The target is a VOC domain-containing protein from Alphaproteobacteria.

Target sequence: MSLNYVMIGSNDVTKARAYFDAVLPLVGGAVVMEFMPNGFCYGLRGGGRIWVTPPFNKEAATPGNGNMVGLLCENEAEVQAAYAAALSAGGTSEGEPGPRPQYGPDFYGAYVRDLDGNKMSFVYFGGAD

The site lies mostly on strands, where the target's Tyr5, Val32, Met33, Phe35 and Trp51 form a largely hydrophobic surface. Polar Asn4, Asn38 and Arg49 accompany them, and a loop supplies Phe56 and Lys58. The binder, a 93-residue minibinder, meets this surface with its second and third helices.

Starting binder: SDRGEMKKIVAALKELEANTTDAELKEDTKNLINMFEKYFAFEDKLAAIEAAGDDSAAAREQIRNMRELLAEAKAFIFRGLEQVMEEYKKLQQ

Backbone model:
């Protein structure tokens, strides 16, 4: 058993959908359910899911300080492609693709924030191949 | 049946959407109806896969995953229903 799903907030689900449609397929994601314009769900490589919705209480969505969703990539090229796609779709950088030796000799990662400021990482653990 | 009860809820929501003059309630009700209809379409897709009778490990995993997704979607839809009912109650004050 692993993490079943996470829910992240959006202030404009239509724009969030376009952003994630540019990014998540590059790391093996696919839309598995949609309630546009009120939300959608991506299935991830390995079985977890991301739901993207406006907050239930109708207040503005905010990123959680210290929260981050990490997405597993199969190689460095996937990390690089996802990072580039995120920036091209209007996301912002929180760390360029590269090794992070302080996390381990095989760790390769990139970090972005989406259109609503939610932080995500794209990570590859080299040497598993 | 559970689907039958959900269909009754949708019928009531369609009447609410048609009769409300509050713009926010009307839009939220319309969006909730759409979520129910997409849920039913997904449920139909699952039923067709189940009826195909493939008992391979891959098919069983697909069915399990789709059942989990339906349960997640249903919980989301019913939270949306709670929201619409709260909006309606607020307008009746």

All structures and binding effects here are computed estimates that only experiments could confirm. Each trial mutates the template, the best design so far, and is compared with it.

Trial 1 combines A12G, N65S and E72Q. The binder's Ala12 and Asn65 have no stable target contacts, while Glu72 lies against the target's Tyr5, Arg49 and Trp51, with a salt bridge to Arg49 and a hydrogen bond to Trp51. The prediction is about level, so the template stays. Ser65 hydrogen-bonds to target Arg49, and Gln72 to Asn4 and Trp51. The new bonds may simply offset the lost salt bridge.

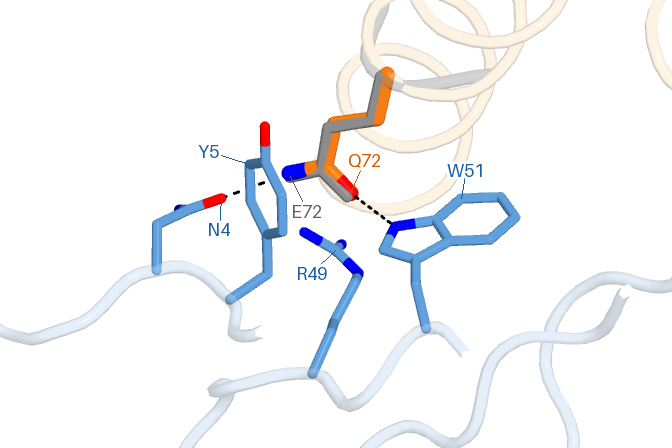
E72Q beside target Asn4, Tyr5, Arg49 and Trp51, with the old side chain gray, the new one orange and target residues blue. Only one of the repeated predictions is pictured each time, with dashes for its possible hydrogen bonds; the text follows the consensus of the predictions, so the two can differ.

Trial 2 makes E68M, L69R and I77S on the third helix. Glu68 pairs with target Arg49, Leu69 rests on Val32, Met33 and Trp51, and Ile77 touches Phe35. The design comes out far behind in the prediction, with no reliable placement on the target. Losing a salt bridge while making hydrophobic contact residues polar is a plausible cause.

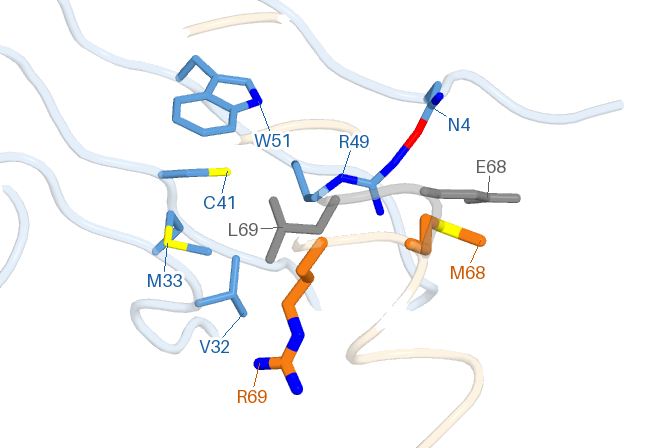
L69R and E68M with target Val32, Met33, Arg49 and Trp51.

Trial 3 brings D28E, N34I and L69M. Asp28 forms a salt bridge with target Lys58, Asn34 hydrogen-bonds to the backbone of Met36, and Leu69 covers the patch around Met33. The set is predicted to weaken binding, and the complex becomes uncertain. Isoleucine cannot make asparagine's side-chain hydrogen bond, and flexible methionine may fit less snugly than leucine.

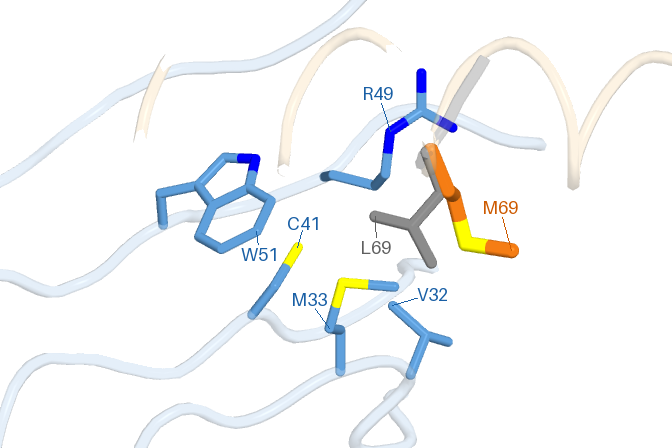
L69M among target Val32, Met33, Arg49 and Trp51.

Trial 4 pairs N31F with E72Y. Asn31 hydrogen-bonds to target Asn38, and Glu72 bonds to Arg49 and Trp51. Predicted binding is much weaker, and no dependable arrangement emerges. Both mutations put bulky rings where smaller polar groups had partners, which could crowd the interface.

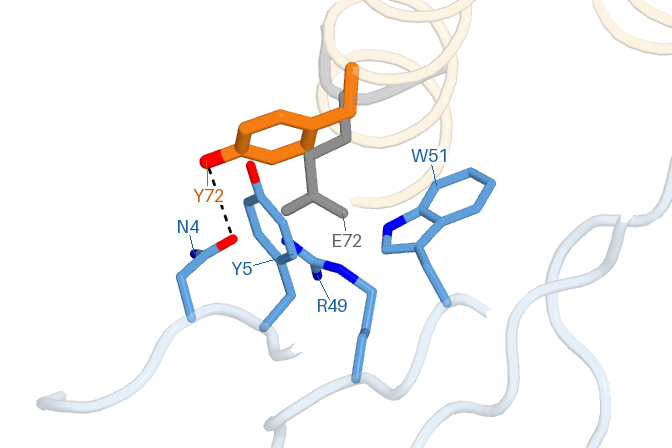
E72Y near target Asn4, Tyr5, Arg49 and Trp51.

Trial 5 introduces A73E, F76Y and R79F. Ala73 sits against target Met33, Phe35 and Trp51, Phe76 against Phe35 and Thr53, and Arg79 against Phe56. This variant falls far behind in the prediction, its position unresolved. A larger, charged residue in alanine's hydrophobic niche is a natural suspect, though the other mutations may contribute.

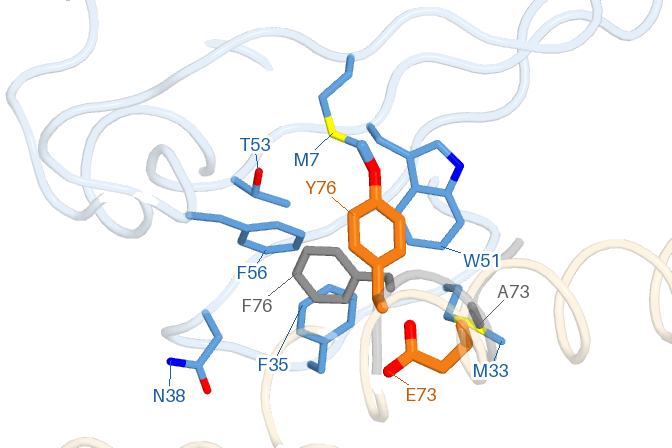
F76Y and A73E with target Met33, Phe35, Trp51 and Thr53.

Trial 6 makes N34W and K38F on the second helix, where Asn34 bonds to the backbone of target Met36 and Lys38 leans on Phe35. The prediction puts it behind the template. Both new rings reach target Phe35, and the binder's Phe38 also touches Glu34. The added packing may not repay the lost backbone hydrogen bond.

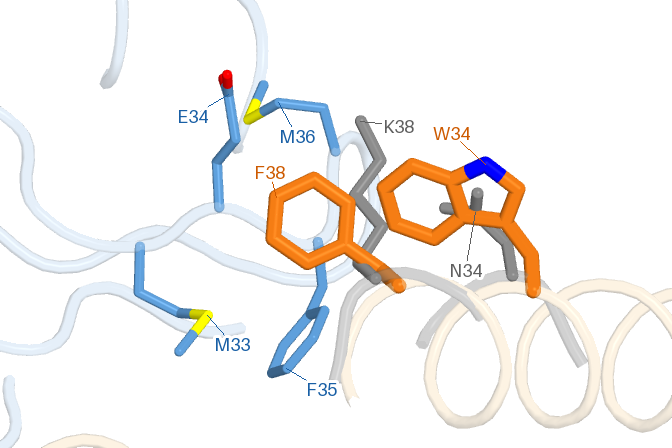
K38F and N34W beside target Glu34, Phe35 and Met36.

Trial 7 combines E72D and F76I. Glu72 bonds to target Arg49 and Trp51, and Phe76 contacts Phe35 and Thr53. Predicted binding hardly changes, and the template is kept. Asp72 retains the salt bridge and bonds to Asn4 instead of Trp51, while Ile76 settles against Met7, Trp51 and Phe56. Preserving charge at one position and hydrophobicity at the other seems to allow a comparable fit.

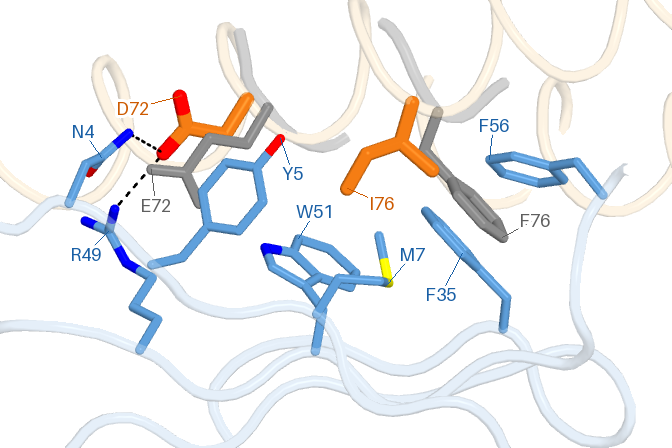
E72D and F76I with target Asn4, Met7, Arg49, Trp51 and Phe56.

Trial 8 joins Q62E and R67K with E72Q. Gln62 and Arg67 have no lasting contact with the target, whereas Glu72 pairs with its Arg49. The result is a predicted tie, and nothing is carried forward. Glu62 and Lys67 stay uninvolved, and Gln72 hydrogen-bonds to Asn4 and Trp51. This suggests that position 72 can do without its charge.

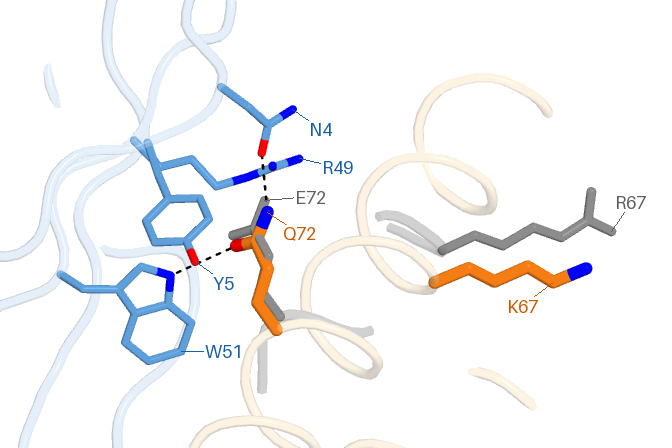
E72Q and R67K, with target Asn4, Tyr5, Arg49 and Trp51.

Trial 9 makes N65S, E72Q and E87Q. Asn65 has no steady partner, while Glu72 and Glu87 form salt bridges with target Arg49 and Lys58, respectively. Again the prediction is essentially even, leaving the template in place. Ser65 and Gln72 bond as in trial 1, and Gln87 lets go of Lys58. That salt bridge appears dispensable in this setting.

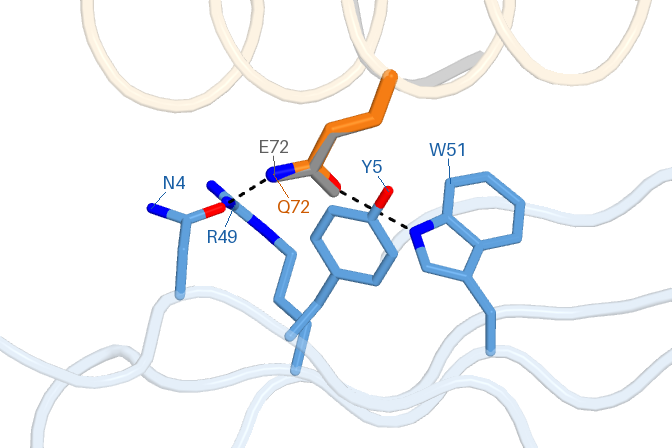
E72Q among target Asn4, Tyr5, Arg49 and Trp51.

Trial 10 pairs E72Q with I77V. Glu72 bonds to target Arg49 and Trp51, and Ile77 rests on Phe35. The pair is predicted to strengthen binding, and this design becomes the template. Gln72 hydrogen-bonds to Asn4, Arg49 and Trp51, and Val77 keeps the Phe35 contact. The binder's Glu68 gains a bond to target Asn4, Phe76 reaches Asn38 and Asn31 shifts to Pro37, while Glu24 and Asp28 lose their salt bridges to Lys58. Since earlier sets containing E72Q were neutral, the smaller valine may help the helix settle, but it is never tested alone.

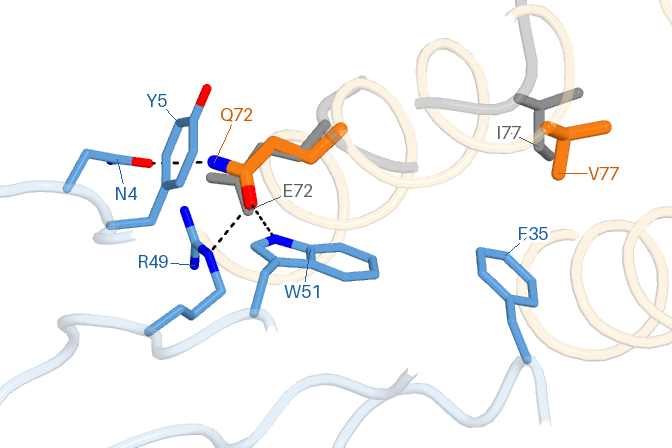
E72Q and I77V with target Asn4, Tyr5, Phe35, Arg49 and Trp51.

Trial 11 introduces L69I and A73R. Leu69 lies on target Val32, Met33 and Trp51, and Ala73 on Met33 and Phe35. The design lands far behind the new template in the prediction and cannot be placed with confidence. Arginine probably brings too much bulk and charge to alanine's spot, and isoleucine's branching may also disturb the fit.

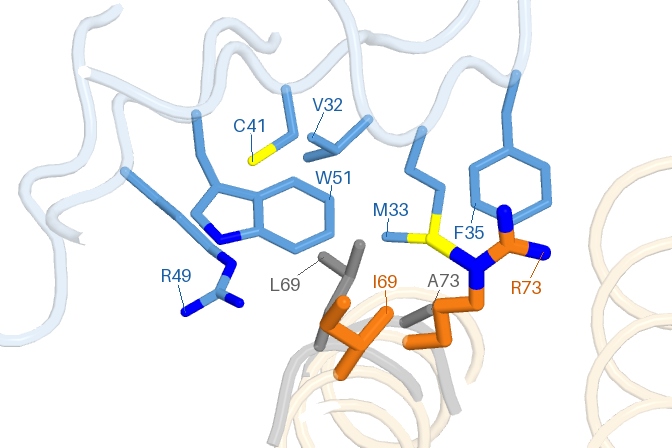
L69I and A73R against target Val32, Met33, Phe35 and Trp51.

Trial 12 makes Q72M and R79K. Gln72 hydrogen-bonds to target Asn4, Arg49 and Trp51, and Arg79 lies along Phe56. A large loss of binding is predicted. Met72 still touches Tyr5 and Trp51 but makes none of those bonds, Lys79 keeps Phe56, and the binder's Val77 leaves Phe35. The missing hydrogen bonds are the likeliest explanation, although R79K may share responsibility.

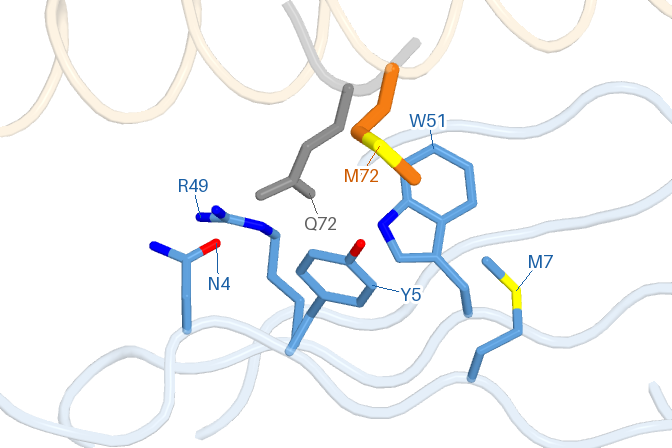
Q72M beside target Asn4, Tyr5, Arg49 and Trp51.

Trial 13 combines K38Q, Q72L and F76G. Lys38 touches target Phe35, Gln72 bonds to Asn4, Arg49 and Trp51, and Phe76 spans Phe35, Asn38, Trp51 and Thr53. The prediction leaves this design far behind, without a trustworthy complex. Leucine cannot supply glutamine's bonds, and glycine probably leaves a cavity and loosens the helix.

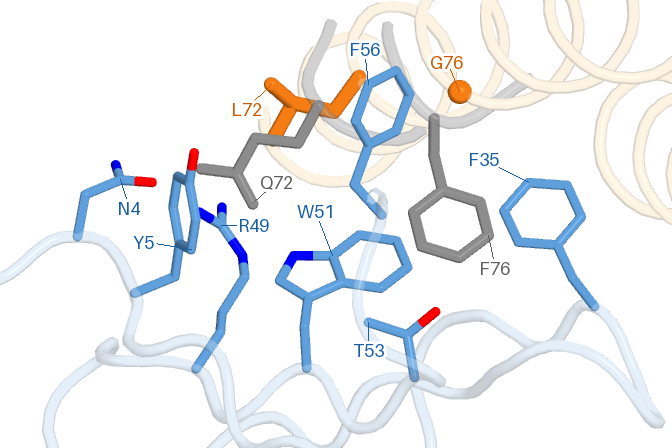
Q72L and F76G with target Asn4, Phe35, Arg49, Trp51 and Thr53.

Trial 14 pairs R64E with F76W. Arg64 has no regular target contact, while Phe76 sits among the target's Phe35, Asn38, Trp51 and Thr53. Together they are predicted to weaken binding greatly. Trp76 keeps those neighbors and adds Gly39, Glu64 remains uninvolved, and Gln72 loses its bond to Arg49. The larger ring might displace the helix, or the charge reversal might matter, but the contacts do not clearly explain so large a drop.

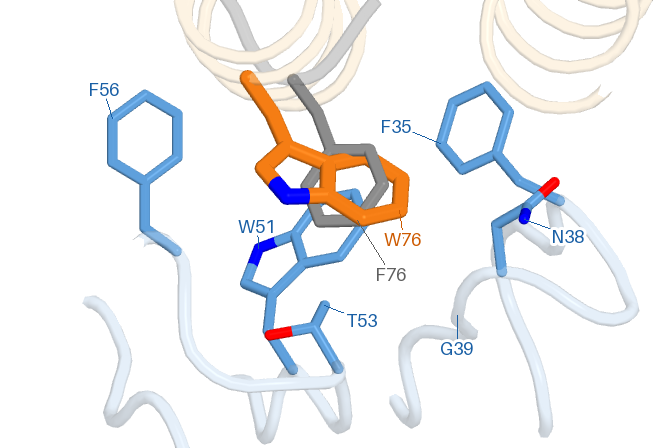
F76W among target Phe35, Asn38, Gly39, Trp51 and Thr53.

Trial 15 makes Y39E and F42Y. Tyr39 only grazes target Phe35, and Phe42 rests on Met33. The variant comes out behind in the prediction. Glu39 remains marginal, while Tyr42 adds contact with Phe35 and a hydrogen bond to the backbone of Glu34. On the third helix, however, Leu69 loses target Trp51, Val77 loses Phe35 and Gln72 loses its Arg49 bond, so the local gain may cost the wider fit.

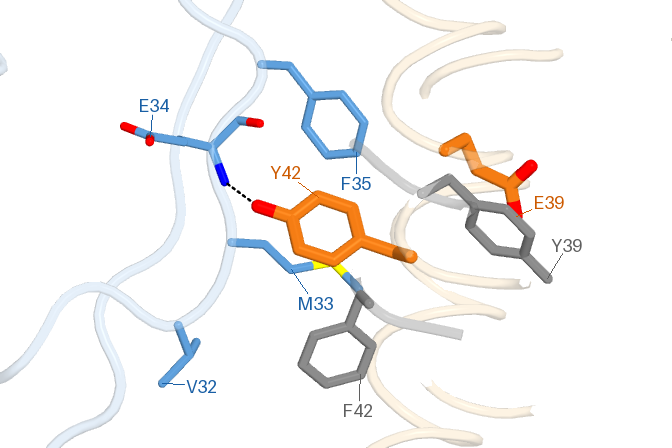
F42Y and Y39E near target Met33, Glu34 and Phe35.

Trial 16 brings K38Y, L69K and A73V. Lys38 contacts target Phe35, Leu69 contacts Val32, Met33 and Trp51, and Ala73 contacts Met33 and Phe35. Predicted binding drops sharply, and the binding geometry is uncertain. Lysine would put a charge on the hydrophobic patch near target Arg49, and even valine may be too large at position 73.

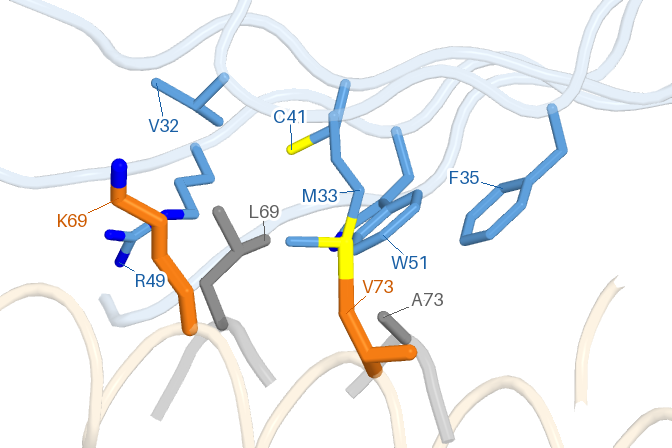
L69K and A73V with target Val32, Met33, Phe35, Arg49 and Trp51.

Trial 17 combines N31R, Q72N and E87G. Asn31 touches target Pro37, Gln72 bonds to Asn4, Arg49 and Trp51, and Glu87 pairs with Lys58. The design finishes far behind in the prediction, with no convincing placement. Asparagine may fall short of glutamine's partners, but the similarly short aspartate was tolerated in trial 7, so the bulky Arg31 or helix-weakening Gly87 could matter as much.

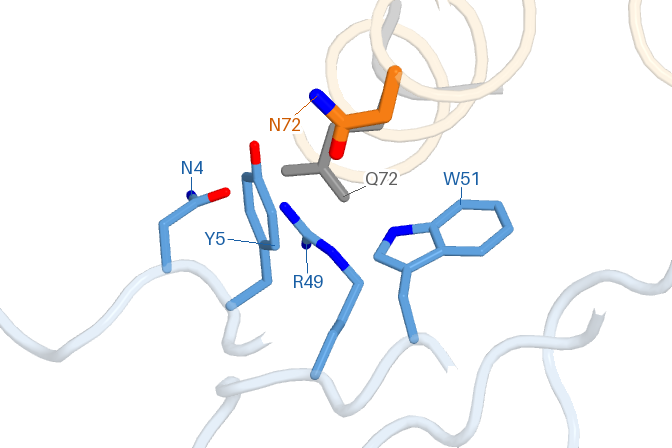
Q72N near target Asn4, Tyr5, Arg49 and Trp51.

Trial 18 makes A57K, N65S and G80N. Ala57 and Gly80 have no stable target contacts, and Asn65 just brushes target Arg49. This design comes out ahead in the prediction and becomes the template. Ser65 hydrogen-bonds to Arg49, including through a backbone interaction, as Gln72 gives up its own bond there. Asn80 bonds to target Asn38, and Lys57 has no steady partner. N65S also appeared in neutral trials, which makes the new Asn80 bond an appealing explanation, though no mutation is isolated.

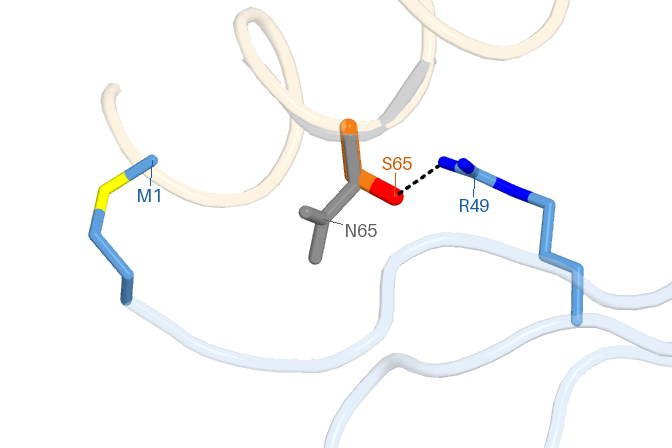
N65S beside target Met1 and Arg49.

The best design overall is that of trial 18, carrying A57K, N65S, E72Q, I77V and G80N. It comes out far ahead of the start in the prediction, with a confidently modelled interface.

Final binder: SDRGEMKKIVAALKELEANTTDAELKEDTKNLINMFEKYFAFEDKLAAIEAAGDDSKAAREQIRSMRELLAQAKAFVFRNLEQVMEEYKKLQQ

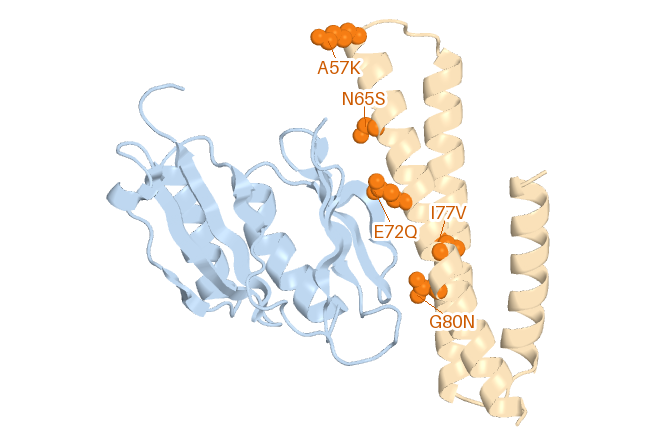
The final complex, with the target pale blue, the binder pale orange and side chains that differ from the start as orange spheres.

For this target, the predictions favor a closely fitted hydrophobic face on the binder's third helix. Leu69 covers target Val32, Met33 and Trp51, small Ala73 sits against Met33 and Phe35, and Phe76 and Val77 continue the contact around Phe35. Every set replacing Leu69 or Ala73 comes out behind, while isoleucine is tolerated at position 76 alongside E72D. The second helix supports this face with Met35 and Lys38 on target Phe35 and Phe42 on Met33.

Around that core, the predictions favor polar side chains with partners in reach: Gln72 for target Asn4 and Trp51, Ser65 and acidic Glu68 for Arg49, and Asn80 for Asn38. Glutamate and aspartate also serve at position 72, and individual salt bridges to target Lys58 appear less important. The predictions disfavor charge at binder positions 69 and 73, extra bulk at 73 and 76, glycine at 76 and hydrophobic residues at 72, although each of these lessons comes from mutations made in combination.